Interviewer: The target is a DUF2007 domain-containing protein from Bacteroidota, possibly just one domain of it: MKRIFTGPSLVAGAITAELNDMGISPVVRNDTQSGAIAGFGGGVLDQVQLLVREDQYEQAFEVAQKFD

The starting nanobody, numbered sequentially along its chain, is: EVQLVESGGGLVQPGGSLRLSCAASGRTISRLVMAWFRQAPGQEREFVAGIKPGGGTTLYADSVRGRFTNSRDNSKNTLYLQMNSLRAEDTAVYYCAALEGVSLTNLENESRYDYWGQGTLVTVSS

Co-folded model of the target and the binder:
Amino acid sequence: MKRIFTGPSLVAGAITAELNDMGISPVVRNDTQSGAIAGFGGGVLDQVQLLVREDQYEQAFEVAQKFD
Amino acid sequence: EVQLVESGGGLVQPGGSLRLSCAASGRTISRLVMAWFRQAPGQEREFVAGIKPGGGTTLYADSVRGRFTNSRDNSKNTLYLQMNSLRAEDTAVYYCAALEGVSLTNLENESRYDYWGQGTLVTVSS
Repeated sequence: MKRIFTGPSLVAGAITAELNDMGISPVVRNDTQSGAIAGFGGGVLDQVQLLVREDQYEQAFEVAQKFD
Repeated sequence: EVQLVESGGGLVQPGGSLRLSCAASGRTISRLVMAWFRQAPGQEREFVAGIKPGGGTTLYADSVRGRFTNSRDNSKNTLYLQMNSLRAEDTAVYYCAALEGVSLTNLENESRYDYWGQGTLVTVSS
């Protein structure tokens, strides 16, 4: 599995929807590392990782990059 | 898996210039967030410069903005740091770091980076 995106869940959801239309089902992982730093700033950070199979990586990266 | 190897460190006089290289293998750097961090003796590691995939946005620490230029050469799979107008406080071990995927997180946070080089020493002294 390779990571194609880390960021807000709303953006991850939009990426996932587009990937699903292409027949790609990314694995969703919640990332709490930004939460440790945001704990200094008092926030819950909405950080989500999307991972795909290696054979899906190039297509899925292109989709994710549209939201950067 | 990405492997990163820094080179180009050395001894240079204040006001001088030096170019660091970070050769990557395992993945093309065009798909990576790439960054330089540095650590002076007895100090915490600090962000120096970062560059996003796709040729992309470059971020600089305030202490180096205007003096350092971060760039990549995708054909050589290599990240460069051009350091000009060097000062004694730039003395540090410089590290290359990489983060896979599109990232909308704080790129100055070293805990975000998945891959690290071994470092190259830069000494600025007369």

Designer: All structures and outcomes here are computed predictions, with no experimental check.

Interviewer: What happens when the nanobody's Ser30, in CDR1, goes to Arg?

Designer: The starting design has no reliable placement on the target, so Ser30 has no known partners. The mutant is predicted to bind better and becomes the running best. Arg30 makes no consistent target contact, so contacts don't explain the gain.

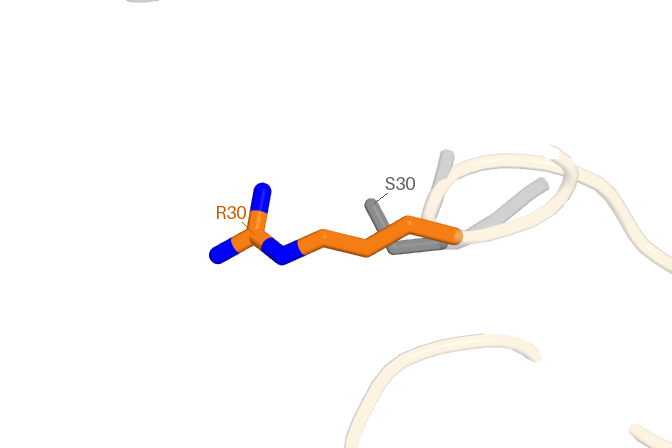
Ser30 to Arg, with no target residue near enough to draw; close-ups show old side chains in gray, new ones in orange and target residues in blue. Only one of the repeated predictions is pictured each time, with dashes for its possible hydrogen bonds; the text goes by what most predictions agree on, which may be fewer bonds.

Interviewer: What about Pro53 to Tyr with Leu104 to Tyr?

Designer: Pro53, in CDR2, rests on target Phe61. Leu104, in CDR3, lies against target Phe5, Pro8, Val11 and Asp68, and its backbone hydrogen-bonds to Thr6's. The pair is expected to hurt. The placement becomes uncertain, perhaps because one or both rings are too bulky.

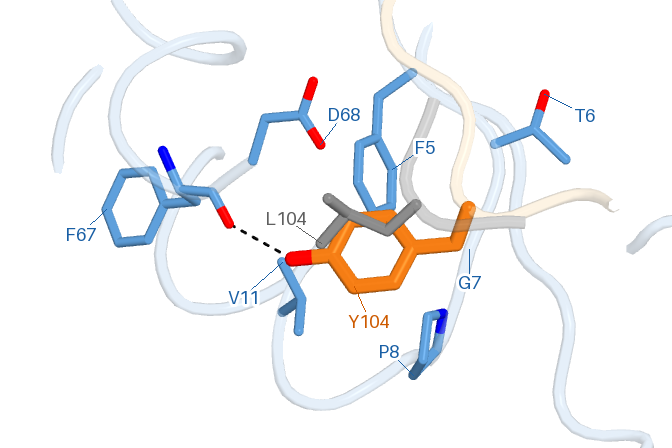
Leu104 to Tyr, with target Phe5, Thr6, Pro8, Val11 and Asp68.

Interviewer: And Thr105 to Ile with Arg112 to Ser, both in CDR3?

Designer: Thr105 touches target Thr6 and Gln47, while Arg112 forms a salt bridge with target Asp31. This mutant scores far below the running best and has no dependable binding mode. Losing the charge pair is a plausible cause, but Ile105 could contribute.

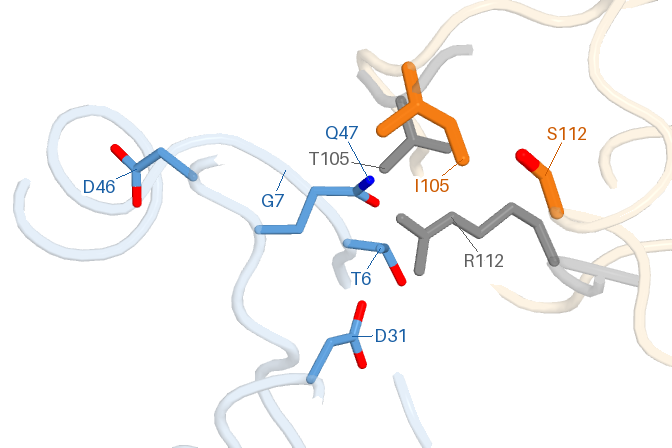
Thr105 to Ile and Arg112 to Ser, with target Thr6, Asp31 and Gln47.

Interviewer: Suppose Val102 goes to Tyr and Arg112 to Asn.

Designer: Val102, in CDR3, pairs its backbone with target Ile4 and Thr6, and nestles among Phe5, Phe61, Ala64, Gln65 and Asp68. Arg112 has its bridge to target Asp31. A much weaker binder is expected, with no clear placement. Tyrosine may overfill valine's space, and asparagine cannot replace the charge; either could be responsible.

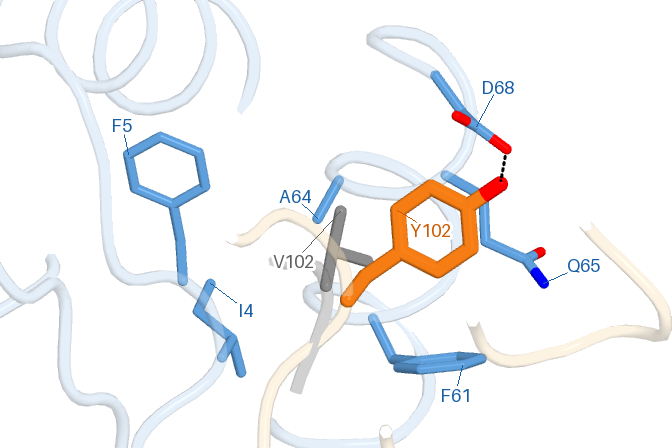
Val102 to Tyr, with target Ile4, Phe5, Phe61, Ala64, Gln65 and Asp68.

Interviewer: How does Pro53 to Val fare alone?

Designer: It replaces the ring resting on target Phe61, and is predicted to impair binding. The complex is no longer well defined. Proline restricts the backbone, which may help CDR2 hold its shape in this version of the nanobody.

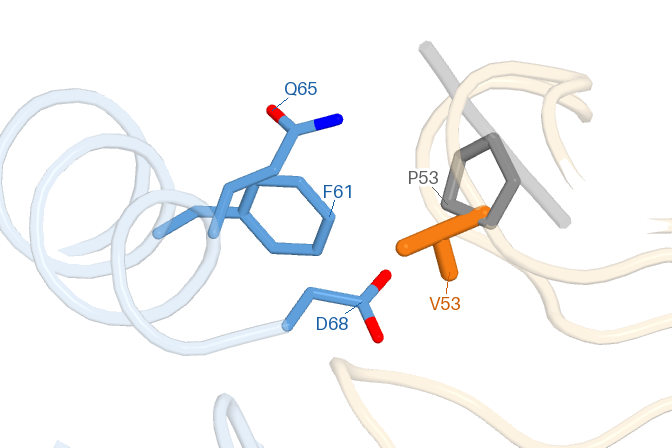
Pro53 to Val, with target Phe61, Gln65 and Asp68.

Interviewer: What does Glu100 to Asp do in CDR3?

Designer: Glu100 lies against target Tyr57 and hydrogen-bonds to it, while its backbone bonds to target Arg3. The mutant is predicted to bind far worse, and its position on the target is unresolved. Aspartate keeps the charge but is one carbon shorter, so reach probably matters.

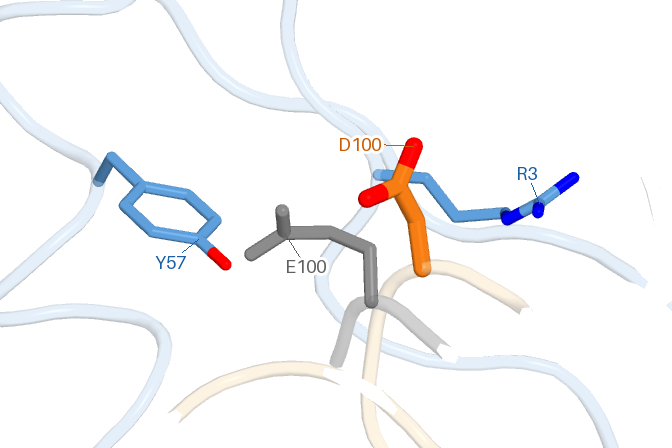
Glu100 to Asp, with target Arg3 and Tyr57.

Interviewer: And Arg31 to His, in CDR1?

Designer: Arg31 lies on target Tyr57 and Phe61 and forms salt bridges with Glu58 and Glu62. The mutant is expected to be a much stronger binder and becomes the running best. His31 keeps both aromatic contacts and hydrogen-bonds to target Glu58. The nanobody's Arg30 now bridges to target Glu62, and Pro53's backbone bonds to target Gln65. The compact ring may suit the aromatic surface while letting its neighbor take over the charge pairing.

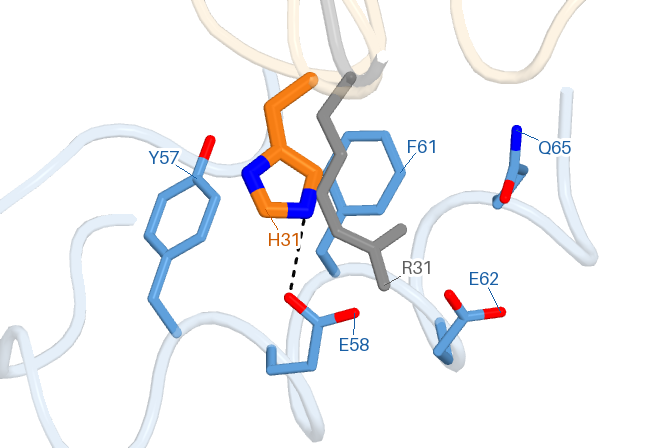
Arg31 to His, with target Tyr57, Glu58, Phe61, Glu62 and Gln65.

Interviewer: What about Ser103 to Phe with Leu104 to Ala?

Designer: Ser103, in CDR3, only grazes target Thr6 and Asp68, whereas Leu104 covers the patch around target Phe5, Pro8 and Val11. Together they are expected to hurt badly, and no convincing complex emerges. Alanine would leave that patch uncovered, and phenylalanine may crowd the loop.

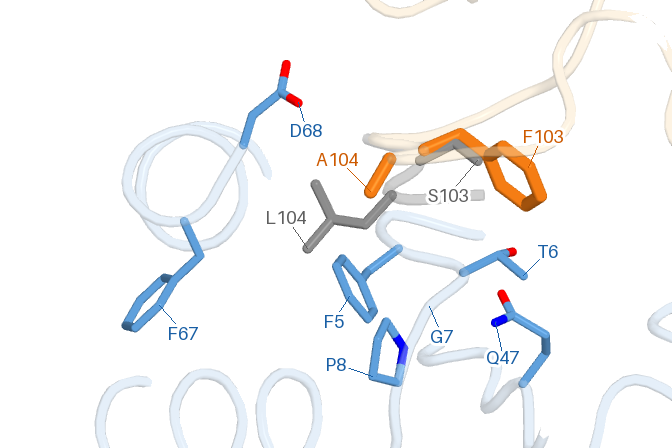
Ser103 to Phe and Leu104 to Ala, with target Phe5, Thr6, Pro8 and Asp68.

Interviewer: How about Gly101 to Met?

Designer: This CDR3 glycine makes only light contact with target Arg3, Ile4, Tyr57 and Phe61. The mutant scores far below the running best, without a trustworthy placement. There may be no room for a side chain, or the loop may need glycine's backbone freedom.

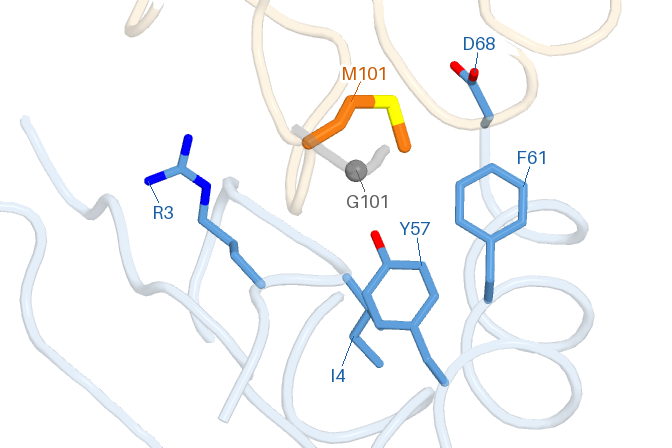
Gly101 to Met, laid onto the earlier design's pose, with target Arg3, Ile4, Tyr57 and Phe61.

Interviewer: What if Leu32 goes to Tyr and Pro53 to Val?

Designer: Leu32, in CDR1, has no lasting target contact. Pro53 touches target Phe61 and bonds through its backbone to Gln65. The pair is predicted to improve binding greatly, and both join the running best. Val53 sits against target Phe61 and Gln65, the nanobody's Val102 leaves Phe61, and Tyr32 has no regular target partner. Since Val53 alone scores lower in the earlier background, its effect may depend on His31 or Tyr32, perhaps through loop shape. Neither mutation can take sole credit.

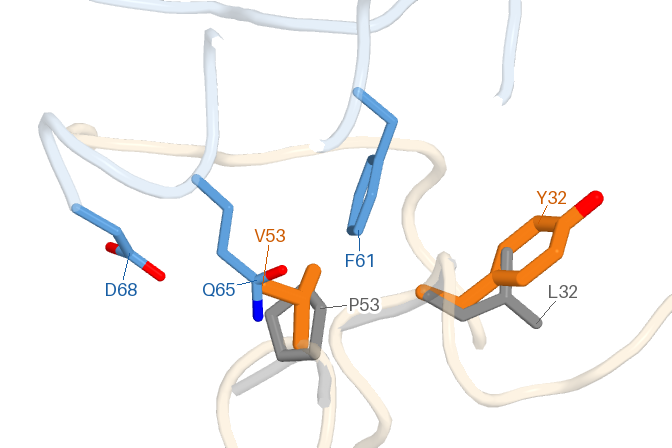
Leu32 to Tyr and Pro53 to Val, with target Phe61, Gln65 and Asp68.

Interviewer: And Ser111 to Leu with Asp114 to Lys, in CDR3?

Designer: Ser111 hydrogen-bonds to target Gln33, and Asp114 forms a salt bridge with target Arg3. Predicted binding is far worse, with the placement in doubt. Leucine's side chain cannot hydrogen-bond, and lysine would face a like charge, so both are suspects.

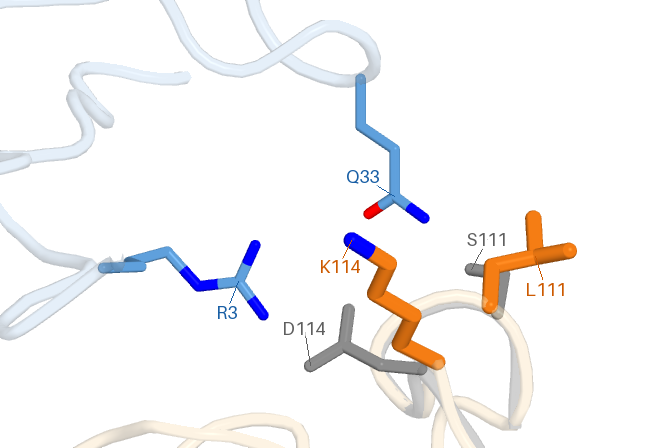
Ser111 to Leu and Asp114 to Lys, laid onto the earlier design's pose, with target Arg3 and Gln33.

Interviewer: What comes of Val102 to Ile?

Designer: Val102 has its backbone bonds to target Ile4 and Thr6 and touches Phe5, Ala64, Gln65 and Asp68. The mutant is expected to be a weaker binder. Ile102 keeps all of those and adds target Phe61, but the nanobody's Val53 loses target Gln65. The extra carbon may nudge the neighboring loop aside.

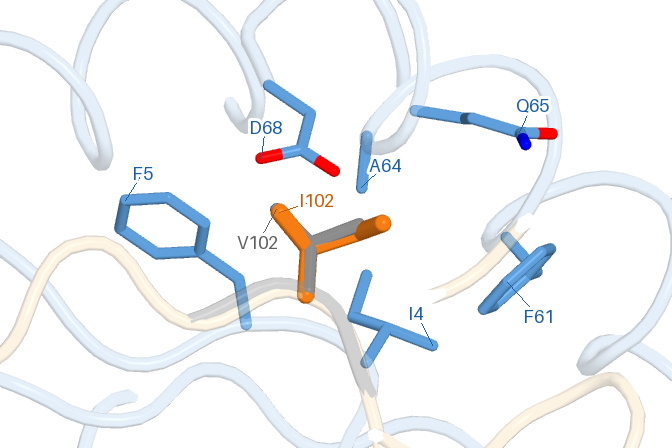
Val102 to Ile, with target Ile4, Phe5, Phe61, Ala64, Gln65 and Asp68.

Interviewer: What about Arg30 to Ser with His31 to Arg?

Designer: In the running best, Arg30 bridges to target Glu58, and His31 hydrogen-bonds to it while lying on Tyr57 and Phe61. Restoring the starting residues is predicted to impair binding severely. Arg31 keeps the aromatic contacts and bridges to target Glu58, but Ser30 merely brushes Phe61, and Val53 loses target Gln65. Two residues engaging the glutamate seem to serve better than one.

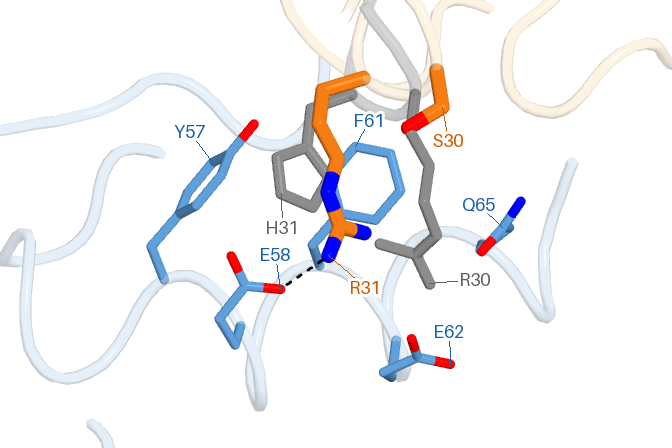
Arg30 to Ser and His31 to Arg, with target Tyr57, Glu58, Phe61, Glu62 and Gln65.

Interviewer: And Arg30 to Ser with Val102 to Pro?

Designer: Arg30 supplies the bridge to target Glu58, and Val102 the backbone pairing with target Ile4 and Thr6. The mutant scores far below the running best and finds no settled position. Proline lacks the amide hydrogen that such pairing uses, though the lost charge may matter too.

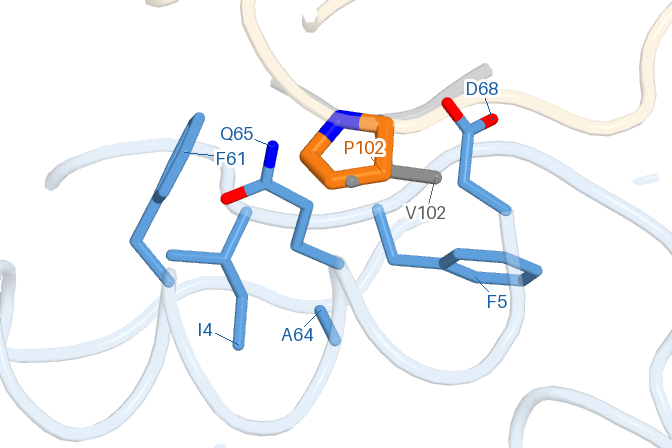
Val102 to Pro, with target Ile4, Phe5, Phe61, Ala64, Gln65 and Asp68.

Interviewer: How does Ser111 to Arg fare?

Designer: It replaces the hydroxyl that bonds to target Gln33, and is expected to hurt. Arg111 finds no stable partner. The nanobody's Thr105 trades its contact with target Thr6 for a hydrogen bond to Gln47, and Val102 regains target Phe61. A small polar residue probably helps seat CDR3.

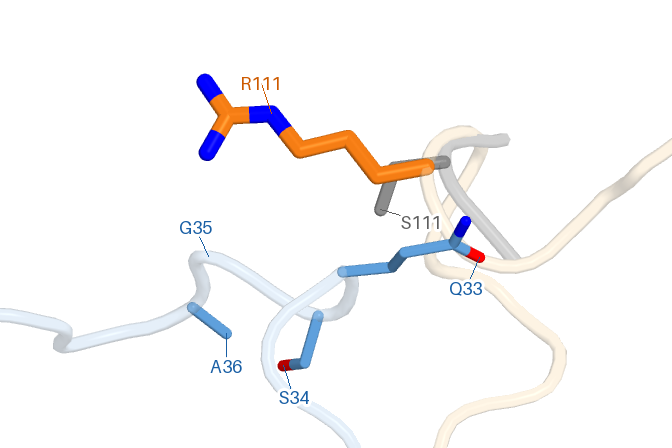
Ser111 to Arg, with target Gln33, Ser34, Gly35 and Ala36.

Interviewer: What about Glu100 to Asn?

Designer: Glu100 now lies against target Lys2 and Arg3, with a salt bridge to Lys2, a bond to Arg3's backbone, and another from its own backbone to Arg3. The mutant is predicted to bind much worse. Asn100 keeps only that last bond. The nanobody's Lys52 also loses its bridge to target Asp68, and Val53 and Val102 lose target Gln65. As with aspartate, the side chain is probably too short, and here the charge is gone too.

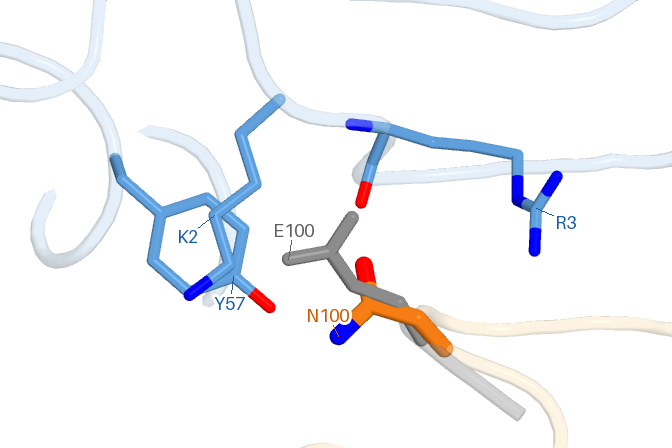
Glu100 to Asn, with target Lys2, Arg3 and Tyr57.

Interviewer: And Leu104 to Phe?

Designer: Leu104 touches target Phe5, Pro8, Val11 and Asp68, with its backbone bonded to Thr6. The mutant scores below the running best. Phe104 keeps the same partners, so contacts don't explain the drop; a flat ring may simply fit less well.

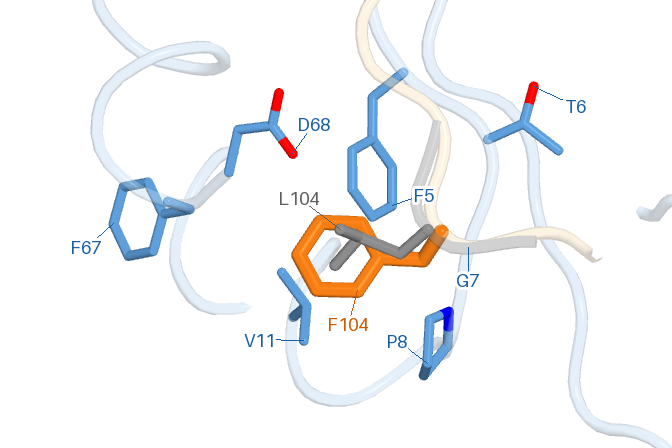
Leu104 to Phe, with target Phe5, Thr6, Pro8, Val11 and Asp68.

Interviewer: Which design is best overall?

Designer: The one carrying Ser30 to Arg, Arg31 to His, Leu32 to Tyr and Pro53 to Val. It is predicted to bind far better than the start, with a confidently modelled interface: EVQLVESGGGLVQPGGSLRLSCAASGRTIRHYVMAWFRQAPGQEREFVAGIKVGGGTTLYADSVRGRFTNSRDNSKNTLYLQMNSLRAEDTAVYYCAALEGVSLTNLENESRYDYWGQGTLVTVSS

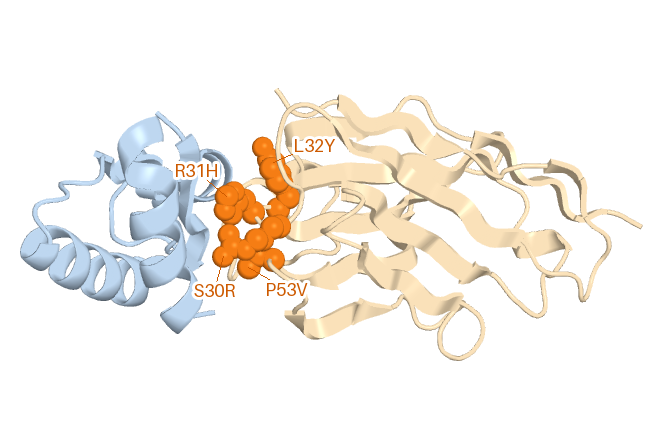
The final complex, with the target pale blue, the nanobody pale orange and side chains that differ from the start as orange spheres.

Interviewer: What does this target want from a binder?

Designer: The predictions favor a CDR3 whose backbone pairs with the target strand from Arg3 to Thr6. That loop does best with a long acidic Glu100 near target Lys2, a tiny Gly101, and modest aliphatic side chains, Val102 and Leu104, around target Phe5.

Against the target helix, they favor Arg30 and His31 sharing Glu58, with His31 and Val53 covering Phe61 and Tyr32 accompanying them in the nanobody. Around the edges, the binder's Ser111, Arg112 and Asp114 meet target Gln33, Asp31 and Arg3, though the two charged residues are changed only alongside other mutations.

The predictions argue against shortening position 100, enlarging 101, 102 or 104, putting proline in the paired backbone, and giving up those polar partners.